Reading a minibinder interface on a Streptomyces response regulator

The surface covered by this binder was a patch of helices and neighboring loops on a Streptomyces response regulator transcription factor, with nonpolar side chains in the middle and charged ones around the edge. Every structure and outcome here was computed, and nothing was measured.

Target sequence: MRVLLIEDDDRVAGPLAEGLSRFGFVVEHARTGAAGLAAPEPEMVLLDLGLPDMDGIDVCRDLRGRSDVPIIMITARDDELDRVVGLELGADDYLSKPFGVRELVARIRAVTRRTRHSIAAAGAAGPRSSGSVGR

Starting binder, 86 residues: GLEELIEEFSYLIEEFKSGDSKEKKKLAEKIEKVFKELKKKADELIEEEEKKNGKKAGALEDILDDAFDAYLYVILFDSSEEEEEQ

A model of the two together, with the target as the first chain:
């Protein structure tokens, strides 16, 4: 799965990307909001709100306006307002620092399962079969 | 060896989680240094085991997974402290 990591701090981006790669993700790193918005469309976006060039909320708004790509916002802020605003703009999840690789992987898998809702009609067969979960 | 690095890393992680914020900056620097040595040694041993037996070194892989998990937590905490500078 191709993941775009929008994160300005290389000390964070390196271990994060390598940790995710151990679970089979291919991580591309953008150091700025502008670079992230210019990148080829990924299958998943991890968006750090603390970007040097743009408000991360504005990056989220732009990404959502152009595609349905899954977005997890990452921030040091534990502010309910920022969480609510981000989710209202269409972020799929919101994760406060600090966290471990395993939690991030679990959230990525949960979000991509929900947004992959390729078969909402298959959900009529009941929850015990595969199909759209979380839709 | 690897066991000594694992013990030192684990000790530093425990100290990090229990220490106050002023000490956490120095602990994070030590943790990063030990993590890099631990990863290098584990990667070497994993490669040797795969060459010898042609299979994954599951216990060594689990050690790395745990180390990355703990290390990311530390780096993210340290990064967020810089944003909230007092």

The binder made nearly all its contacts through its third helix. Its F68, Y71, L72, Y73, I75 and L76 lay across the target's V12, P15, L16, G19 and the stretch from P98 to V101, while its acidic residues met the target's R11, R22 and R102. Each variant was made from the best design so far, the baseline, and compared with it. All mutations were in the binder.

With E83→Q, predicted affinity held. The glutamate had only grazed the target's A76 and K97, and the glutamine found no lasting partner, so there was apparently little to lose. The baseline stayed.

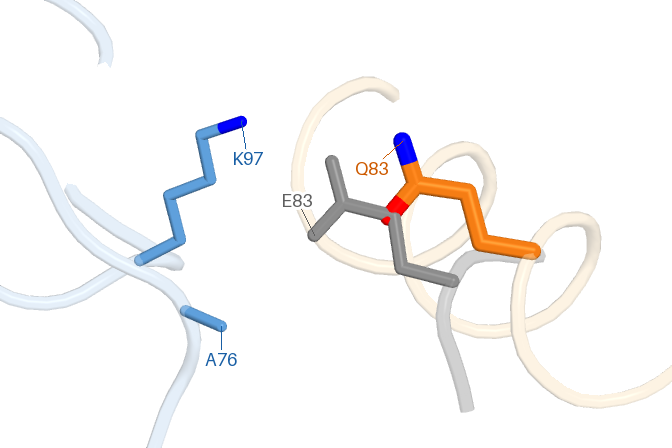
E83→Q near target A76 and K97, with the old side chain gray, the new one orange and target residues blue. In every panel, a dashed line is a polar contact in that particular model; a bond that most other predictions lack is treated as absent in the text.

The modelled grip of the L64→K variant loosened drastically. Leucine had rested against the target's R22, and with lysine the binder could not be placed reliably at all. Arginine has a greasy stem that leucine can cover, and putting a positive charge beside it was plausibly costly, though no dependable contacts could confirm that. L64 was kept.

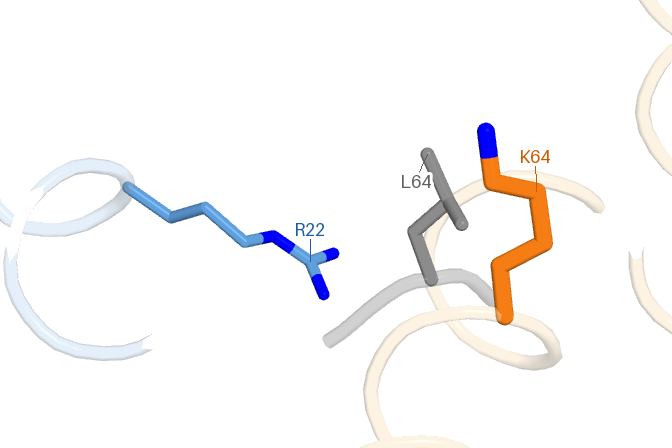
L64→K beside target R22.

The E83→V change seemed to do nothing for predicted binding. Valine made no steady contact in place of the glutamate's faint touch on target A76 and K97, and it was not adopted.

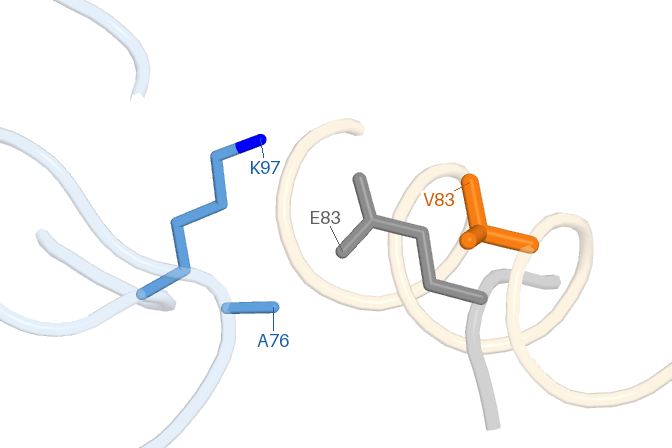
E83→V near target A76 and K97.

L76→I was predicted to disfavor complex formation. Isoleucine reached the same target residues as leucine: V12, K97, P98 and F99. Nearby, the binder's L72 lost touch with target F99, and new contacts elsewhere, including a salt bridge from binder E81 to target R77, did not compensate. A nonpolar branch close to the backbone may have fitted awkwardly here, so the baseline kept leucine.

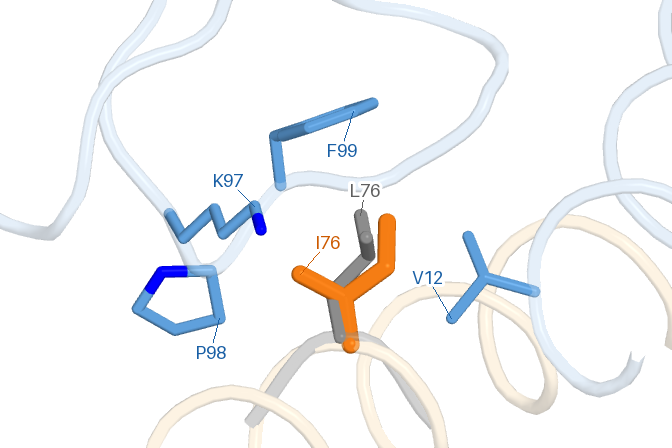
L76→I among target V12, K97, P98 and F99.

As a result of S79→Q, predicted affinity increased. Serine had barely reached the target's D9, V12 and K97, whereas glutamine hydrogen-bonded to E7 and K97 and leaned on V12. A neutral amide can both donate and accept hydrogen bonds, which probably suited a spot holding an acid and a base together. This became the baseline.

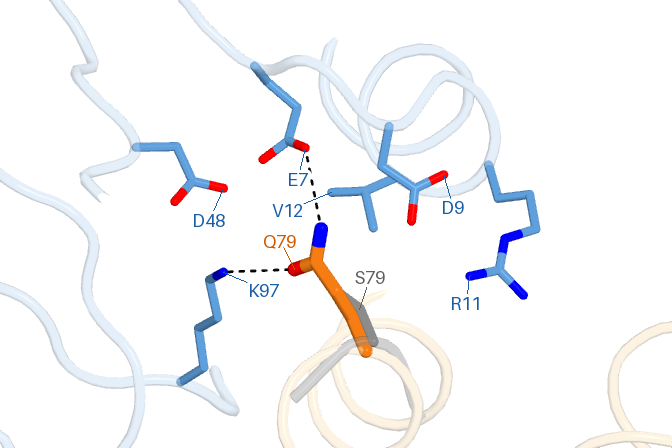
S79→Q with target E7, D9, R11, V12, D48 and K97.

In the L76→Y variant, the computed grip loosened. Tyrosine kept leucine's partners, target V12, K97, P98 and F99, but the binder's L72 came away from L16 and V101, and its Y73 from F99. The large ring may have propped the helix off the surface, a loss that added contacts from binder K39 and D65 did not cover. It was dropped.

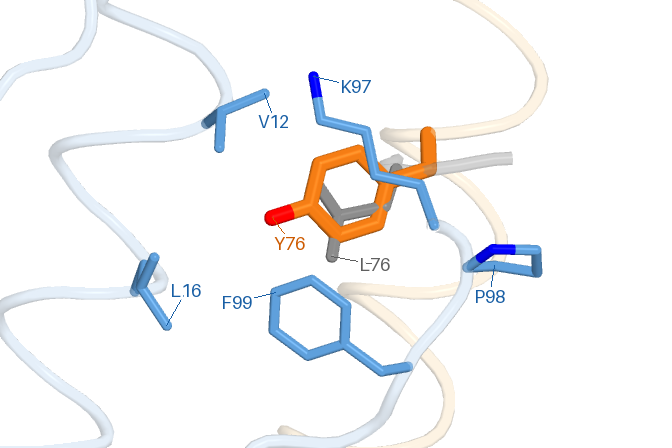
L76→Y with target V12, L16, K97, P98 and F99.

The L64→W change seemed to hurt predicted binding badly. Tryptophan still lay against target R22, but the binder's E61 lost its salt bridge and backbone hydrogen bond to that arginine, and Y71 left target P15. Taken with the lysine result, this suggested that the position needed a moderately sized, uncharged side chain. Leucine stayed.

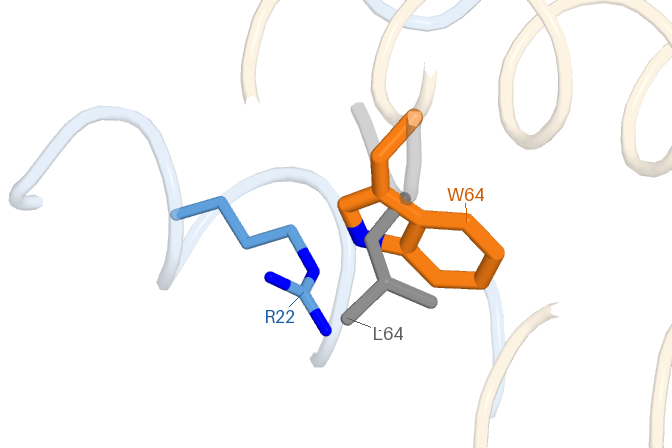
L64→W beside target R22.

L76→T was predicted to favor complex formation. Threonine gave up leucine's contacts with target V12 and P98, stayed against K97 and F99, and added a hydrogen bond to the F99 backbone. The binder's Q79 also settled against K97. Threonine branches just as isoleucine does, but it is smaller and has a hydroxyl, while tyrosine carries its hydroxyl much farther out. A short reach to the target backbone was the likely advantage. T76 joined Q79 in the baseline.

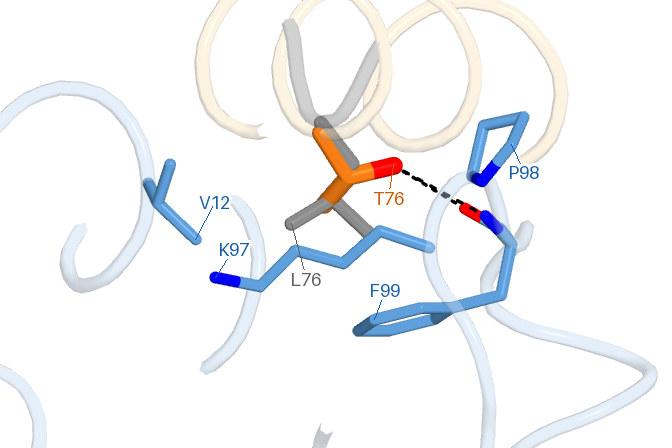
L76→T among target V12, K97, P98 and F99.

After K40→A, computed affinity held. Neither residue, on the binder's second helix, had a stable contact with the target. A salt bridge appeared between binder E84 and target R77 without a clear benefit, and the mutation was left out.

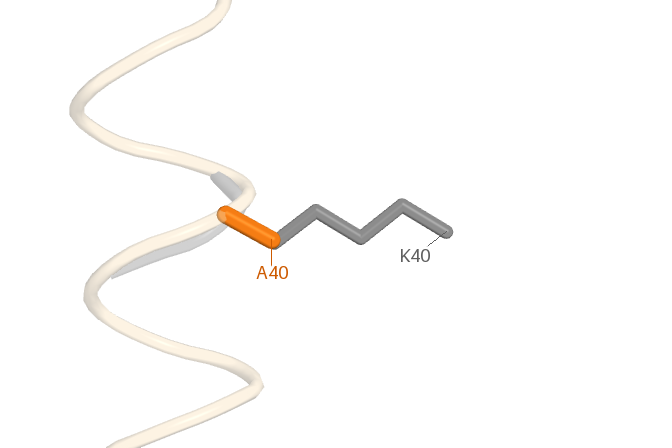
K40→A, with no target residue near enough to draw.

The next variant combined E61→D, F68→S, D69→N and Q79→E, and its predicted grip loosened sharply. D61 preserved the bonds to target R22, and N69 preserved the hydrogen bonds to the V101 and R102 backbone. Serine, however, lost everything the F68 ring had covered: target P15, E18, G19 and R22. E79 formed a salt bridge with K97 but brought negative charge close to the target's E7, D9 and D48. The missing ring and the repulsion were both reasonable suspects, but neither was tested alone. None of these mutations was kept.

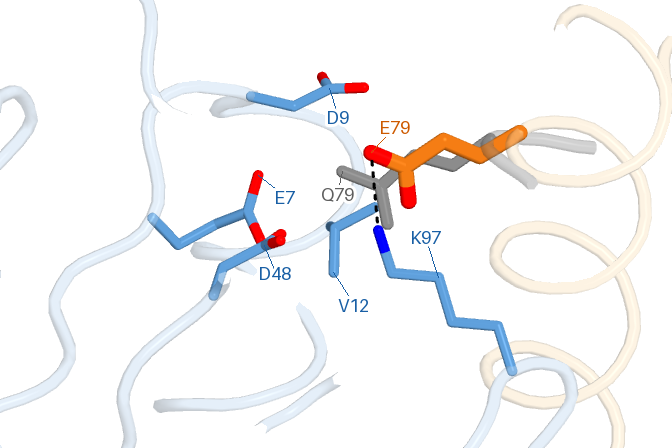
Q79→E with target E7, D9, V12, D48 and K97.

The F77→Y change seemed to make no difference in the model. Either ring sat against target P98, and the added hydroxyl found no partner on the target. Binder E81 and E84 gained salt bridges to target R77, again with no clear benefit, so the baseline stood.

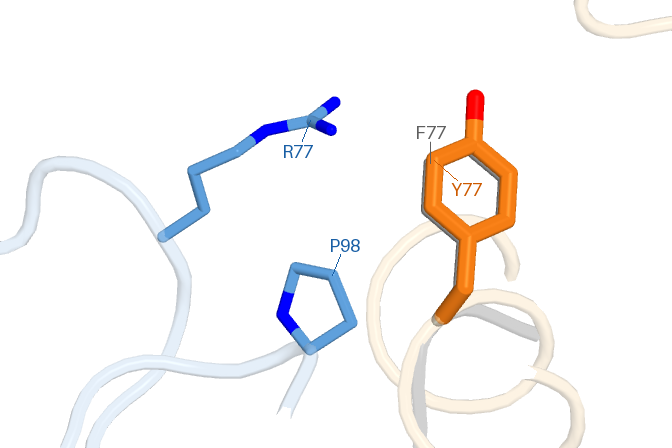
F77→Y near target R77 and P98.

Y71→F likely left complex formation unaffected, going by the prediction. Phenylalanine covered target P15 as tyrosine had, and binder K39 picked up a contact with target E18. The ring apparently mattered more than its hydroxyl. Y71 remained.

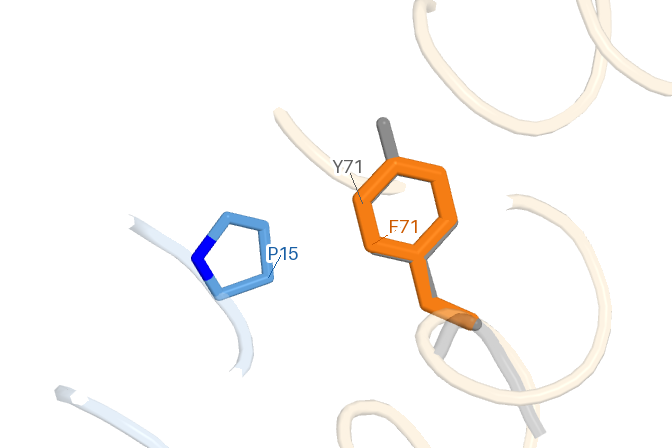
Y71→F against target P15.

As a result of I75→D, predicted affinity decreased. Isoleucine had covered the target's V12 and P15. Aspartate still touched V12 and formed a salt bridge with R11, but it lost P15. Charged groups are costly to strip of water, and the new ion pair probably did not repay the loss of nonpolar cover. The mutation was discarded.

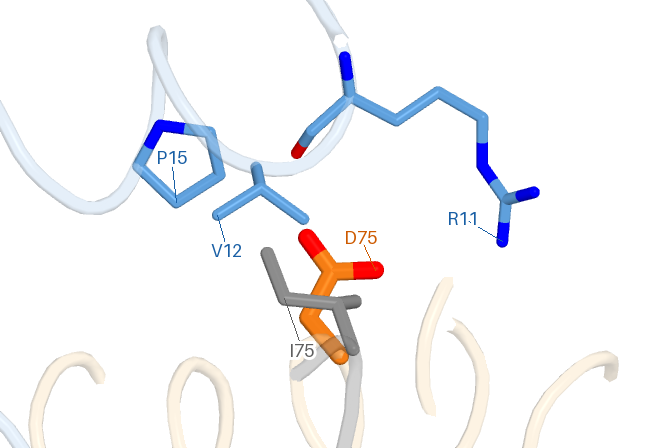
I75→D with target R11, V12 and P15.

The modelled grip of the D62→E variant neither tightened nor loosened. Aspartate had no regular partner, and the longer glutamate only brushed target R102. The baseline was unchanged.

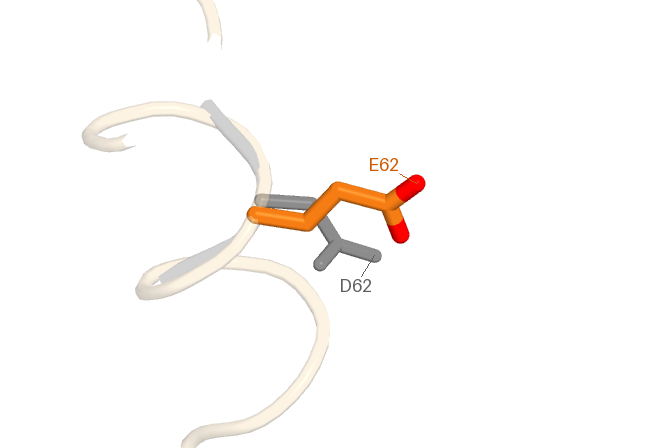
D62→E, with no target residue close enough to be shown.

The E83→R change seemed to do nothing to predicted affinity, although the contacts changed considerably. In this baseline the glutamate paired with target K97 while sitting near the like-charged D48. Arginine instead formed salt bridges with target E7, D8 and D48, and lay against G50 with a hydrogen bond to its backbone. It also came near the positive K97, and binder Q79 stopped resting on that lysine. Gains and losses may have cancelled, and E83 stayed.

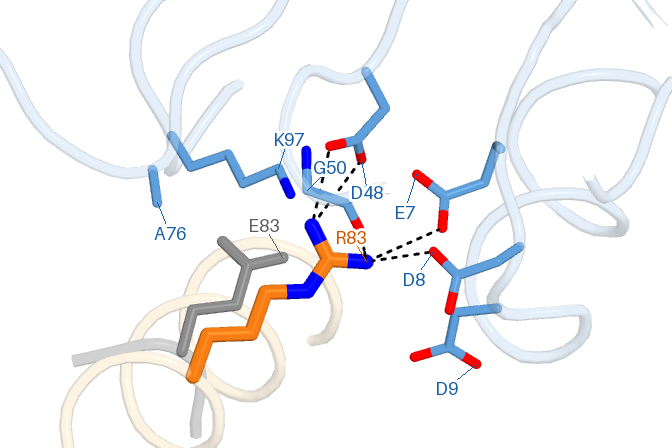
E83→R with target E7, D8, D9, D48, G50, A76 and K97.

Together, K51→A, L72→V, I75→L and E84→R were predicted to favor complex formation. Position 51 was out of contact before and after. V72 gave up target F99 and gained P15 while keeping L16, G100 and V101, and L75 covered V12 and P15 as isoleucine had. E84 had been near the target's like-charged D78, whereas R84 hydrogen-bonded to the backbone of target A76. Binder S80 and E83 also came to rest on A76, while the binder's own D78 lost its salt bridge to target R11. Better nonpolar fit or relieved repulsion could explain the gain, but no mutation could be credited individually. All were carried forward.

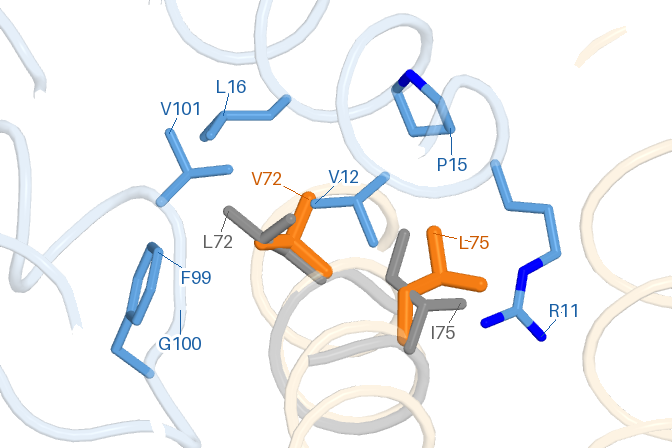
L72→V and I75→L with target R11, V12, P15, L16, F99, G100 and V101.

That variant was the best overall. It carried K51→A, L72→V, I75→L, L76→T, S79→Q and E84→R, had a confidently modelled interface, and was predicted to bind far better than the starting design.

Final binder: GLEELIEEFSYLIEEFKSGDSKEKKKLAEKIEKVFKELKKKADELIEEEEAKNGKKAGALEDILDDAFDAYVYVLTFDQSEEEREQ

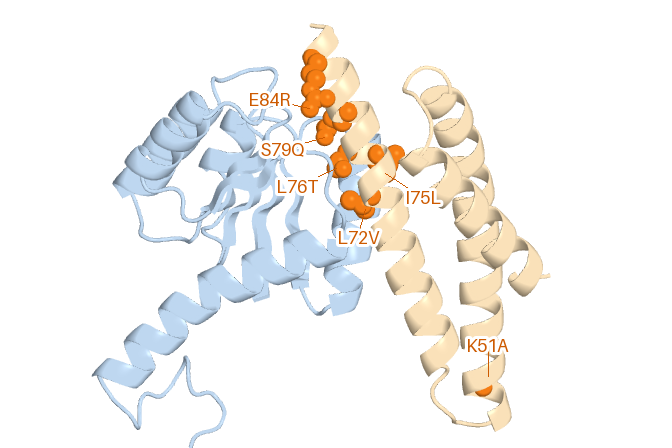
The whole final complex, with the target pale blue, the binder pale orange and side chains that differ from the start as orange spheres.

For this target, the predictions favored a helix with nonpolar side chains over V12, P15, L16 and V101. On the binder, that meant aliphatic residues at 72 and 75 and aromatic rings at 68, 71, 73 and 77, with phenylalanine or tyrosine serving equally at 71 and 77. Leucine was preferred at 64, against target R22. The final design also retained E61 and D65 on that arginine, D66 on R102, and D69 on the V101 and R102 backbone, though their separate contributions were not established.

The clearest predicted gains came from neutral polar side chains: a short threonine at binder position 76 to meet the target's F99 backbone, and a glutamine at 79 to bridge its E7 and K97. The predictions argued against lysine or tryptophan at 64, isoleucine or tyrosine at 76, and aspartate at 75. Less certainly, they also argued against losing the ring at 68 or placing an acid at 79 beside the target's acidic cluster. Binder positions 40, 62 and 83 tolerated what was tried, and extra salt bridges at the edge were not enough to improve predicted binding.